A proline set in a strand, flanked by leucine, alanine and valine, marked the site on this target, a pyridoxamine 5'-phosphate oxidase family protein from Streptomyces. The binder was a helical miniprotein of 65 residues. All structures and effects on binding described here were computed, not measured, and may be mistaken.

Target sequence: MVQNDAFRALDRQECLRLLAKVPVGRVVYTRQALPAVLPVNFVLDTDASVLLCTSAASELARAIDGVVVAFEGDELDPVTRSGWSVVVTGRAAVVTDSAEHERLSRSGPTSWMPMRDEVFVRITSEMVTGRELTGTRTTM

Starting binder: MDAFFSLIISILSDDNDELYMLFIFFLREVSKVYLSNDDDDDENEKVRKLWRSFVPLVKEIKSSS

Computed backbone of the complex, before any changes:
């Protein structure tokens, strides 16, 4: 009898396709010399970068501007132990170009909570790593 | 590059499924701390405890593989 969670490494295209299926992921960075992980709304831009939206009053944008961070999206079922997880790593940058900001305001990520002053952050997809978990269980 | 991010890169570059899943669960646990509405000092202490337990576990898994 073999108990295993069959993992399959995903290529870049598969990872990006899966990320596009969920509206929320987790930005992963260092805050005060400790791990910080926050859920954010996001979309993928046409260059496969991760675009997230936050508030200008929020510490997040200032904390990650110009910094290499990770972004994790997943759809995991803890009962069946199946699904997928994707991690994007790359440099985050606050969007400062006014034309790009305008485009994102119309069609980019939207926070689930109302924001007065939107700030967009782009995470370049420098490295994309993913696993698919098929949820192998002992059968009778 | 700081210690946390260096460890992230190390984990993601390793072809080790157990290590990858440990990392994903760690991210979920840290996220829960920030969602609990604790004050900043309580959040930092809880995250520090998670971090201090996570690092040795990563080393143990890497040394046993």
């Amino acid at each position: 009898m073999v108990q295993n969670d069959a993992f399959r490494a995903l290529d870049r295209q598969e990872c990006l396709r899966l990320l596009a299926k969920v509206p929320v992921g987790r930005v992963v960075y260092t805050r005060q010399a400790l791990p910080a992980v926050l859920p954010v709304n996001f979309v993928l831009d046409t260059d496969a970068s991760v675009l997230l939206c936050t508030s200008a009053a929020s510490e997040l944008a200032r904390a990650i501007d110009g910094v290499v961070v990770a972004f994790e999206g997943d759809e995991l079922d803890p009962v069946t132990r199946s699904g997928w997880s994707v991690v994007v790593t790359g440099r985050a940058a606050v969007v400062t170009d006014s034309a790009e900001h305008e485009r994102l305001s119309r069609s980019g990520p939207t926070s689930w909570m109302p924001m007065r002053d939107e700030v967009f952050v782009r995470i370049t997809s420098e490295m994309v790593t993913g696993r698919e978990l098929t949820g192998t269980r002992t059968t009778m | 590059m700081d210690a946390f991010f260096s460890l992230i890169i190390s984990i993601l570059s390793d072809d080790n499924d157990e290590l990858y899943m440990l990392f994903i669960f760690f991210l979920r646990e840290v996220s829960k701390v920030y969602l609990s509405n604790d004050d900043d000092d309580d959040e930092n202490e809880k995250v520090r405890k998670l971090w201090r337990s996570f690092v040795p576990l990563v080393k143990e898994i890497k040394s046993s593989s």

At the outset, the binder's Phe4, Phe26, Val47 and Trp51 gathered around that proline, the target's Pro35. Its second helix lay across the target's strands, from Phe7 and Arg131 at one end to Leu38 and Pro39 at the other. Each step changed the best design so far, called the parent sequence.

The first step, D17E+F26L, was expected to make little difference. In the second helix, the longer Glu17 stayed against the target's Phe7, reached Leu133 and moved its salt bridge from Arg131 to Arg81. Leu26 lost the phenylalanine's contact with the target's Pro35. The parent sequence was retained.

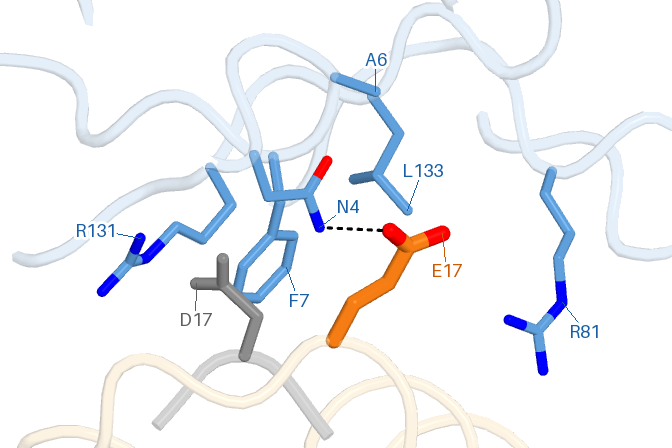
D17E near the target's Phe7, Arg81, Arg131 and Leu133, with the old side chain in gray, the new one in orange and target residues in blue. Only one of the repeated predictions is pictured each time, with dashes for its possible hydrogen bonds; the description keeps to bonds found in a majority of the models.

N16I+W51F was expected to hurt. Binder loop position 16 only grazed the target's Arg131 with either residue, and Phe51, in the third helix, still met Pro35. A smaller ring may have covered the proline less well, but the contacts offered no clear explanation.

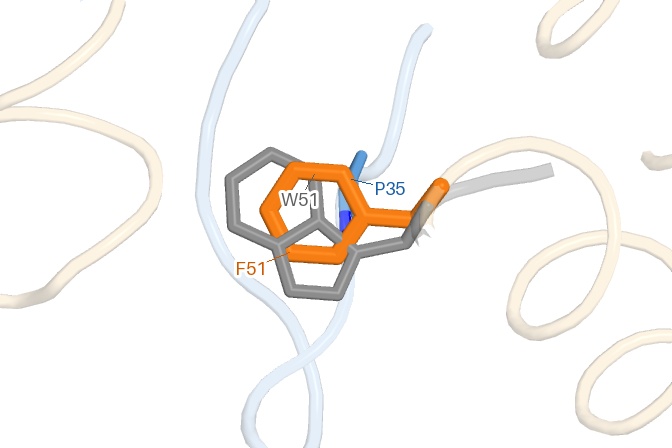
W51F beside the target's Pro35.

With Y20H+F26L, predicted binding suffered badly. The binder's Tyr20 had hydrogen-bonded to both the side chain and backbone of the target's Ser85. The shorter histidine made neither bond and rested against Gly130 and Arg131, while Leu26 again left Pro35. Since F26L had been tolerated in the first step, suspicion fell on losing the tyrosine's reach.

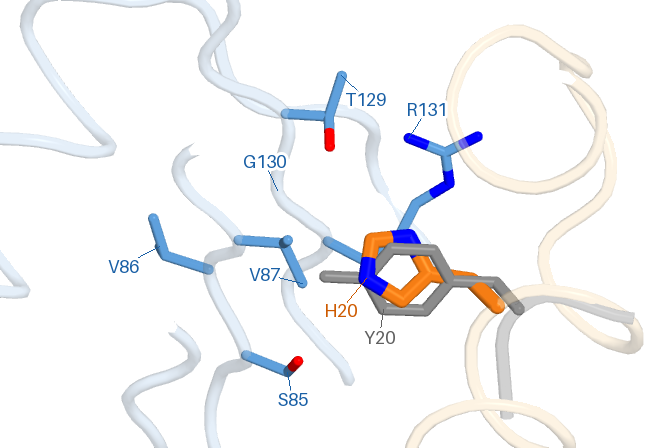
Y20H among the target's Ser85, Val87, Gly130 and Arg131.

The pair I9T+V30W was expected to hurt. In the first helix, Thr9 gave up the isoleucine's light touch on the target's Thr89 and Met127. In the second, Trp30 lay on Pro35 and Val37, where valine had met Ala36 and Val37. The binder's Phe26 lost Pro35 and its Leu27 lost Val37, suggesting that the large ring crowded its neighbours.

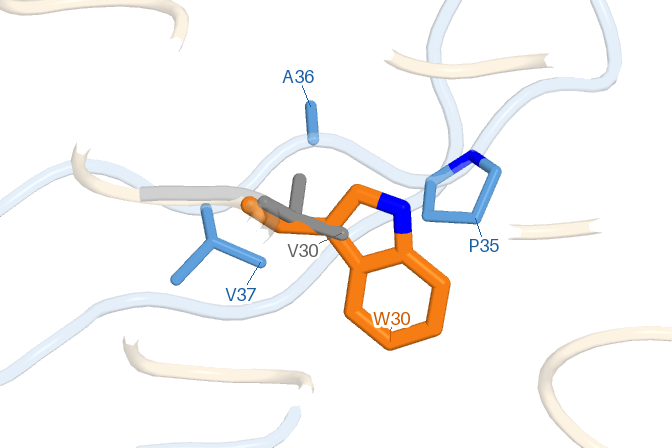
V30W over the target's Pro35, Ala36 and Val37.

V30Y+V47F was expected to hurt severely, and the binder could no longer be placed reliably. Its two valines had sat against the target's stretch from Pro35 to Val37. Aromatic rings may have been too bulky there, though no trustworthy contacts were available to check this.

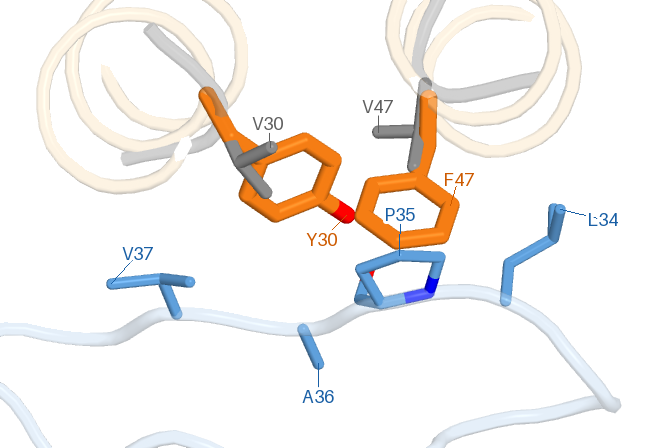
V30Y+V47F laid onto the earlier design's pose, beside the target's Leu34, Pro35, Ala36 and Val37.

Little net effect was predicted for D17L+R28V. The binder's Leu17 exchanged the salt bridge to the target's Arg131 for nonpolar contact with Leu133, keeping Phe7. Valine at binder position 28 lost the arginine's bridge to Asp74, but also removed a positive charge from beside the target's Arg26. Gains and losses may have cancelled, and the parent sequence stood.

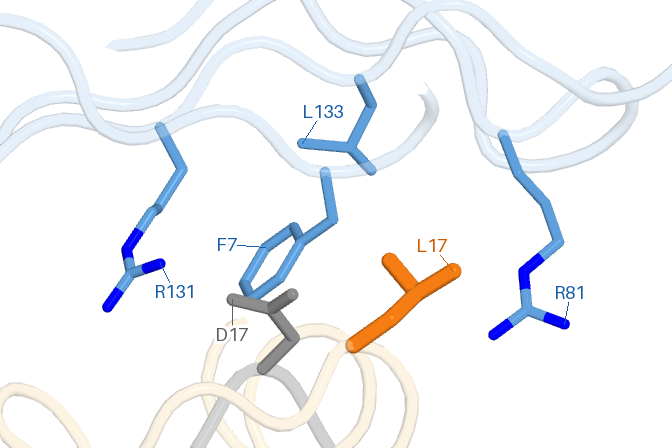
D17L near the target's Phe7, Arg131 and Leu133.

For D15A+S31P, the expectation was a heavy loss. The binder's Ala15, in a loop, gained a backbone hydrogen bond to the target's Arg131, although neighbouring Asp17 lost its salt bridge. The binder's Pro31 kept the serine's contact with Val37 and added Pro39. Proline lacks the backbone NH that a helix needs, so strain in the second helix may have outweighed the added contacts.

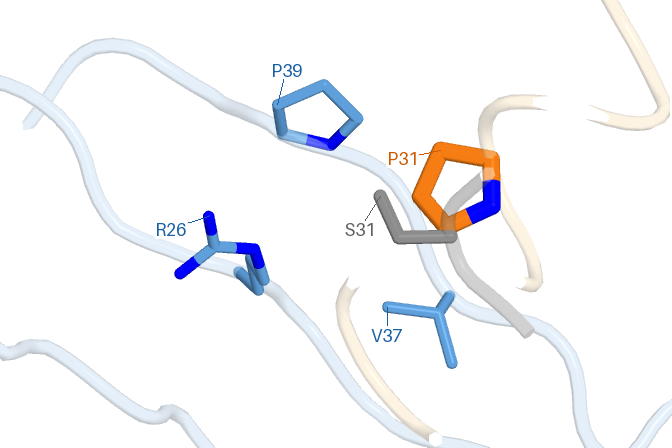
S31P next to the target's Val37 and Pro39.

L27M+R28G was also expected to hurt greatly. The binder's Met27 touched the target's Val28, Val37 and Glu72, just as leucine had, whereas Gly28 lost Asp74 and Leu76. Valine had been tolerated at position 28 without the salt bridge, so glycine's tendency to loosen a helix was a more plausible cause than the missing charge.

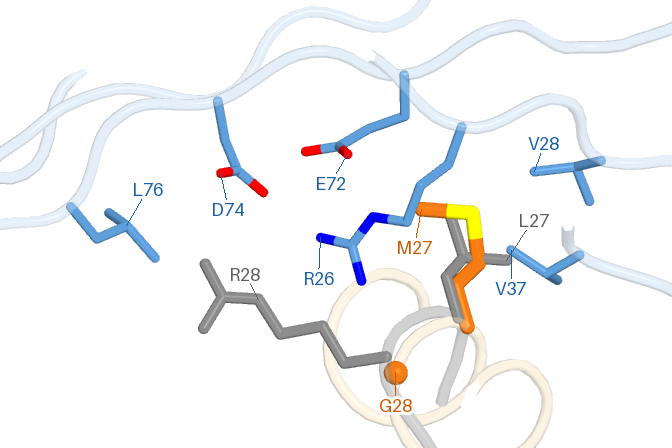
L27M+R28G facing the target's Arg26, Val28, Val37, Glu72 and Asp74.

A large drop in predicted binding followed F26L+W51Y. Both binder positions bordered the target's Pro35: Leu26 lost it, while Tyr51 still reached it with a smaller ring. Aromatic faces stack well on proline, and trimming two at once may have left it poorly enclosed.

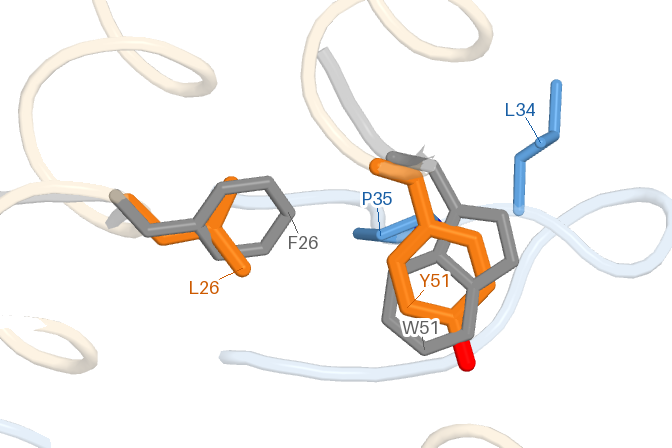
F26L+W51Y around the target's Leu34 and Pro35.

Y34M+N44R was expected to help. Near the end of the second helix, Met34 gave up the tyrosine's hydrogen bond to the backbone of the target's Pro35, but added Val37 to its contacts with Ala36 and Leu38. In the third helix, Arg44 stayed on the target's Leu34 and lost the asparagine's bond to Gln32. A flexible methionine may have fitted this nonpolar strand better, though the two changes could not be credited separately. Both entered the parent sequence.

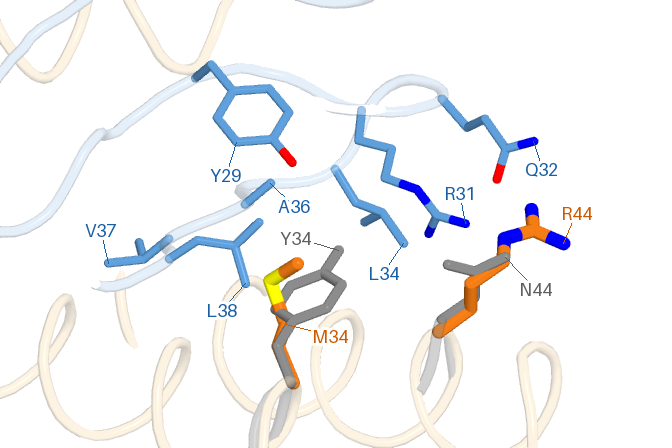
Y34M+N44R along the target's Gln32, Leu34, Ala36, Val37 and Leu38.

The step D2W+L27Y was expected to hurt badly and yielded no dependable binding pose. The binder's Asp2, near its N terminus, had hydrogen-bonded to the target's Thr30, and its Leu27 had nestled among Val28, Val37 and Glu72. Either larger replacement could have disrupted the fit.

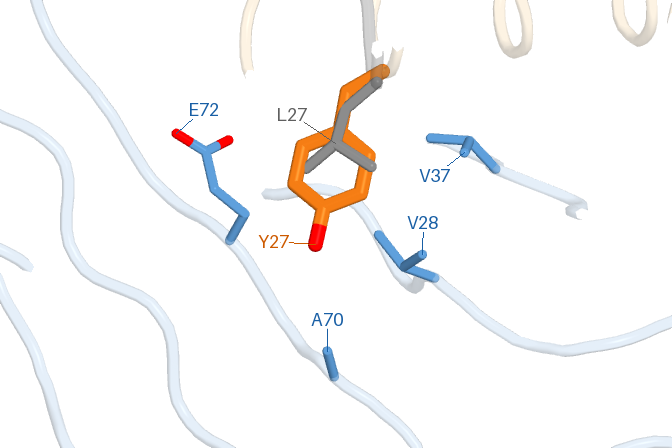
L27Y near the target's Val28, Val37 and Glu72.

D2S+W51Y left predicted binding about level, and the parent sequence stayed. The binder's Ser2 preserved the hydrogen bond to the target's Thr30, suggesting that a small polar group sufficed. Tyr51 again touched Pro35. This time Phe26 was present, which may explain why the smaller ring was tolerated, although the parent sequence had also changed since the earlier W51Y.

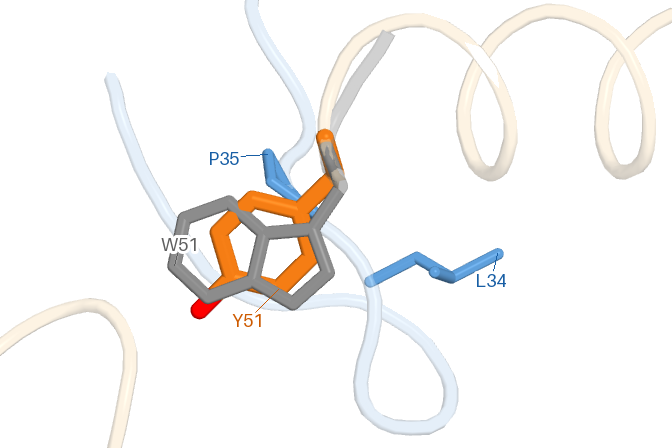
W51Y beside the target's Leu34 and Pro35.

With D2L+L27Y, binding was expected to suffer greatly, and the pose was again uncertain. Leucine at binder position 2 could not offer the target's Thr30 a side-chain hydrogen bond, and tyrosine may have overfilled the space by Val28 and Val37. Both L27Y variants had also lost Asp2, so the blame remained shared.

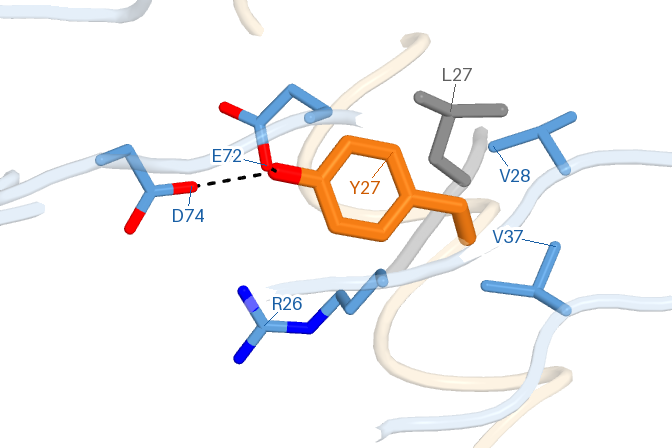
L27Y among the target's Arg26, Val28, Val37 and Glu72.

F4W+F26L was expected to hurt substantially. In the first helix, Phe4 had spanned the target's Val28, Tyr29 and Pro35, but tryptophan kept only the proline. The binder's Leu26 and Val30 both lost Pro35. The wider ring apparently fitted less well, in a cluster already thinned by the leucine.

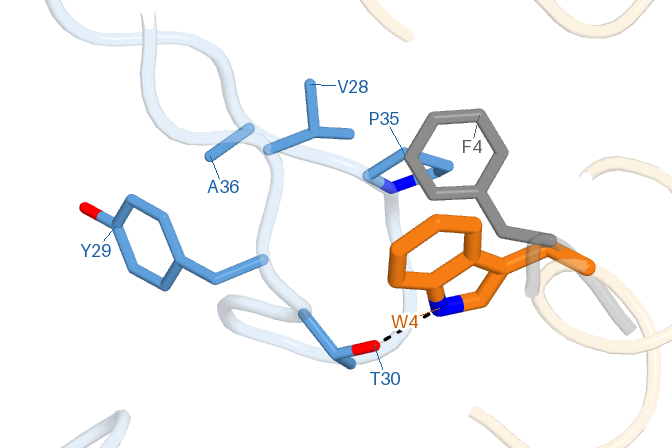
F4W near the target's Val28, Tyr29 and Pro35.

Next came I24T+M34Y, which was expected to hurt. The binder's Ile24 had rested on the target's Glu72 and Ser85; threonine only brushed them, and nearby Tyr20 lost its bond to the Ser85 side chain. The restored Tyr34 regained its hydrogen bond to the Pro35 backbone but lost Val37. This fitted a preference for close nonpolar packing at both positions, without separating them.

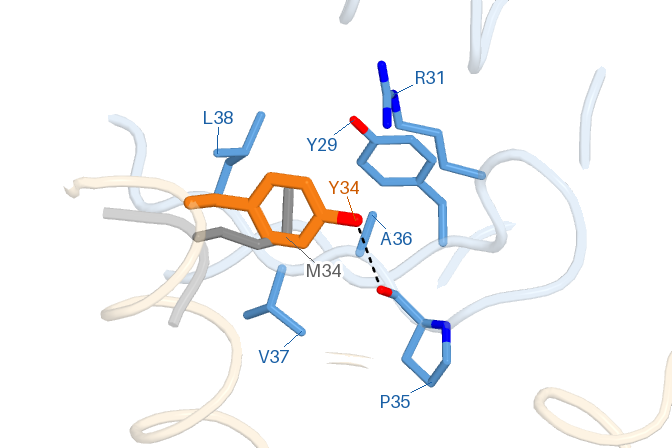
M34Y along the target's Pro35, Ala36, Val37 and Leu38.

F5M+R28K was expected to help. In the first helix, Met5 kept the target's Val68 and Val69 but released Ala70 and Thr89, while the binder's Ile9 settled onto Thr89 and its Phe23 onto Val87. Lys28 preserved the salt bridge to Asp74 and lay against the target's Arg26, despite their like charges. The slimmer side chains may have let the helices sit closer. Both changes were carried into the parent sequence.

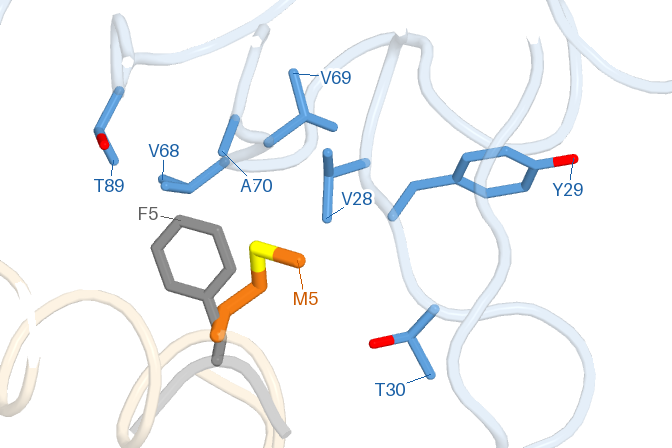
F5M near the target's Val68, Val69, Ala70 and Thr89.

The changes N16Y+V30M were expected to hurt. The binder's Tyr16 scarcely reached the target's Arg131, like the asparagine before it. Met30 kept Pro35, Ala36 and Val37, but the binder's Leu27 and Ser31 both lost Val37. As with tryptophan, a larger residue at position 30 seemed to push its neighbours off the strand.

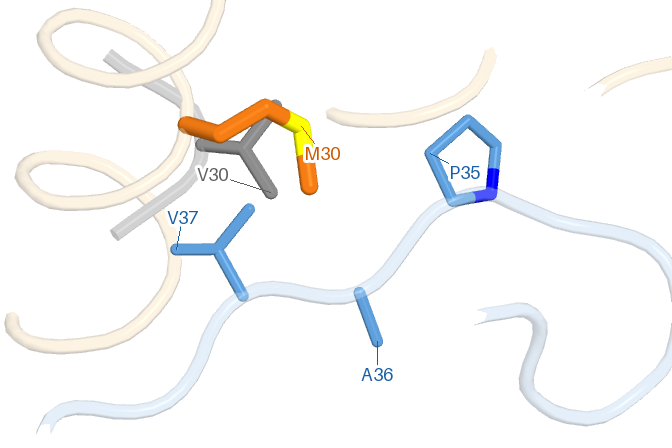
V30M over the target's Pro35, Ala36 and Val37.

Weaker binding was likewise predicted for D17E+L27F. The binder's Glu17 touched the target's Phe7 and Leu133 but formed no salt bridge. Phe27 kept the leucine's partners, while the binder's Tyr20 lost Val87 and its Met21 lost Phe7. D17E had been tolerated earlier, albeit with a bridge to Arg81, so the ring at position 27 may have shifted the helix.

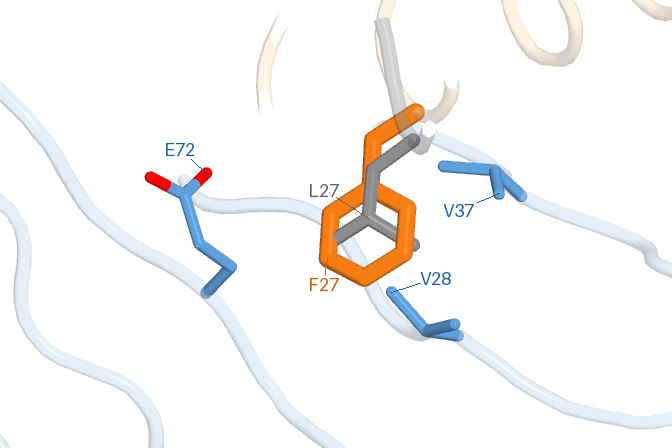
L27F against the target's Val28, Val37 and Glu72.

M5L+L27A was expected neither to help nor to hurt appreciably. The binder's Leu5 met the target's Val68 and Val69, as methionine had. Ala27 kept only Val37, but the binder's Phe23 picked up Val28, perhaps compensating. Position 27 thus seemed to accept shrinking more readily than enlargement. The parent sequence was kept.

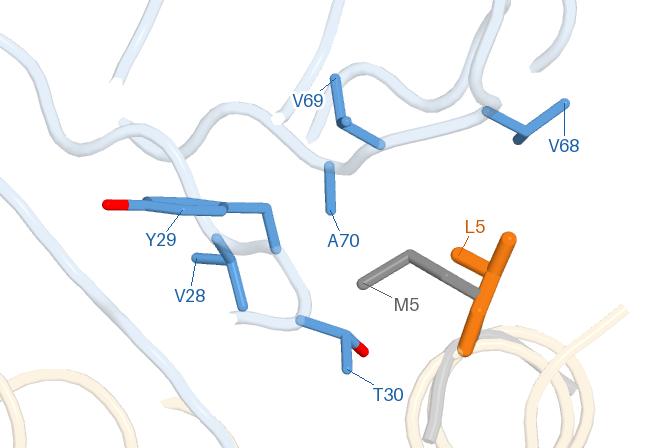
M5L near the target's Val28, Val68 and Val69.

The best design overall carried F5M+R28K+Y34M+N44R. It was predicted to bind far better than the starting binder, with a confidently modelled interface.

Final binder: MDAFMSLIISILSDDNDELYMLFIFFLKEVSKVMLSNDDDDDEREKVRKLWRSFVPLVKEIKSSS

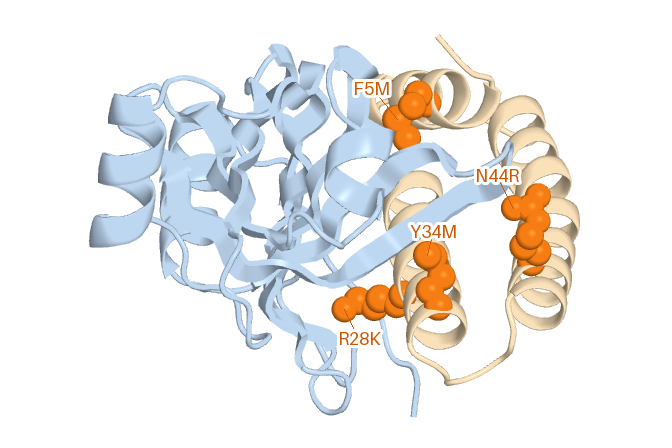
The whole final complex, with the target in pale blue, the binder in pale orange and the side chains that differ from the start as orange spheres.

Because the changes came in pairs, preferences at single positions were inferences. The predictions favored an aromatic enclosure for the target's Pro35, built from the binder's Phe4, Phe26 and Trp51, with compact valines at 30 and 47. Along the neighbouring strands they favored nonpolar side chains of modest size: methionine or leucine at binder position 5, isoleucine at 24, leucine or alanine at 27, and methionine at 34.

Among polar contacts, the predictions favored the binder's Tyr20 reaching the target's Ser85, and aspartate or serine at position 2 for Thr30. The best design also placed Lys28 opposite the target's Asp74 and Arg44 by Gln32 and Leu34, while the salt bridge from binder position 17 appeared dispensable. The predictions argued against added bulk at binder positions 4, 27 and 30, against shrinking the rings at 26 and 51 together, and against glycine or proline within the second helix.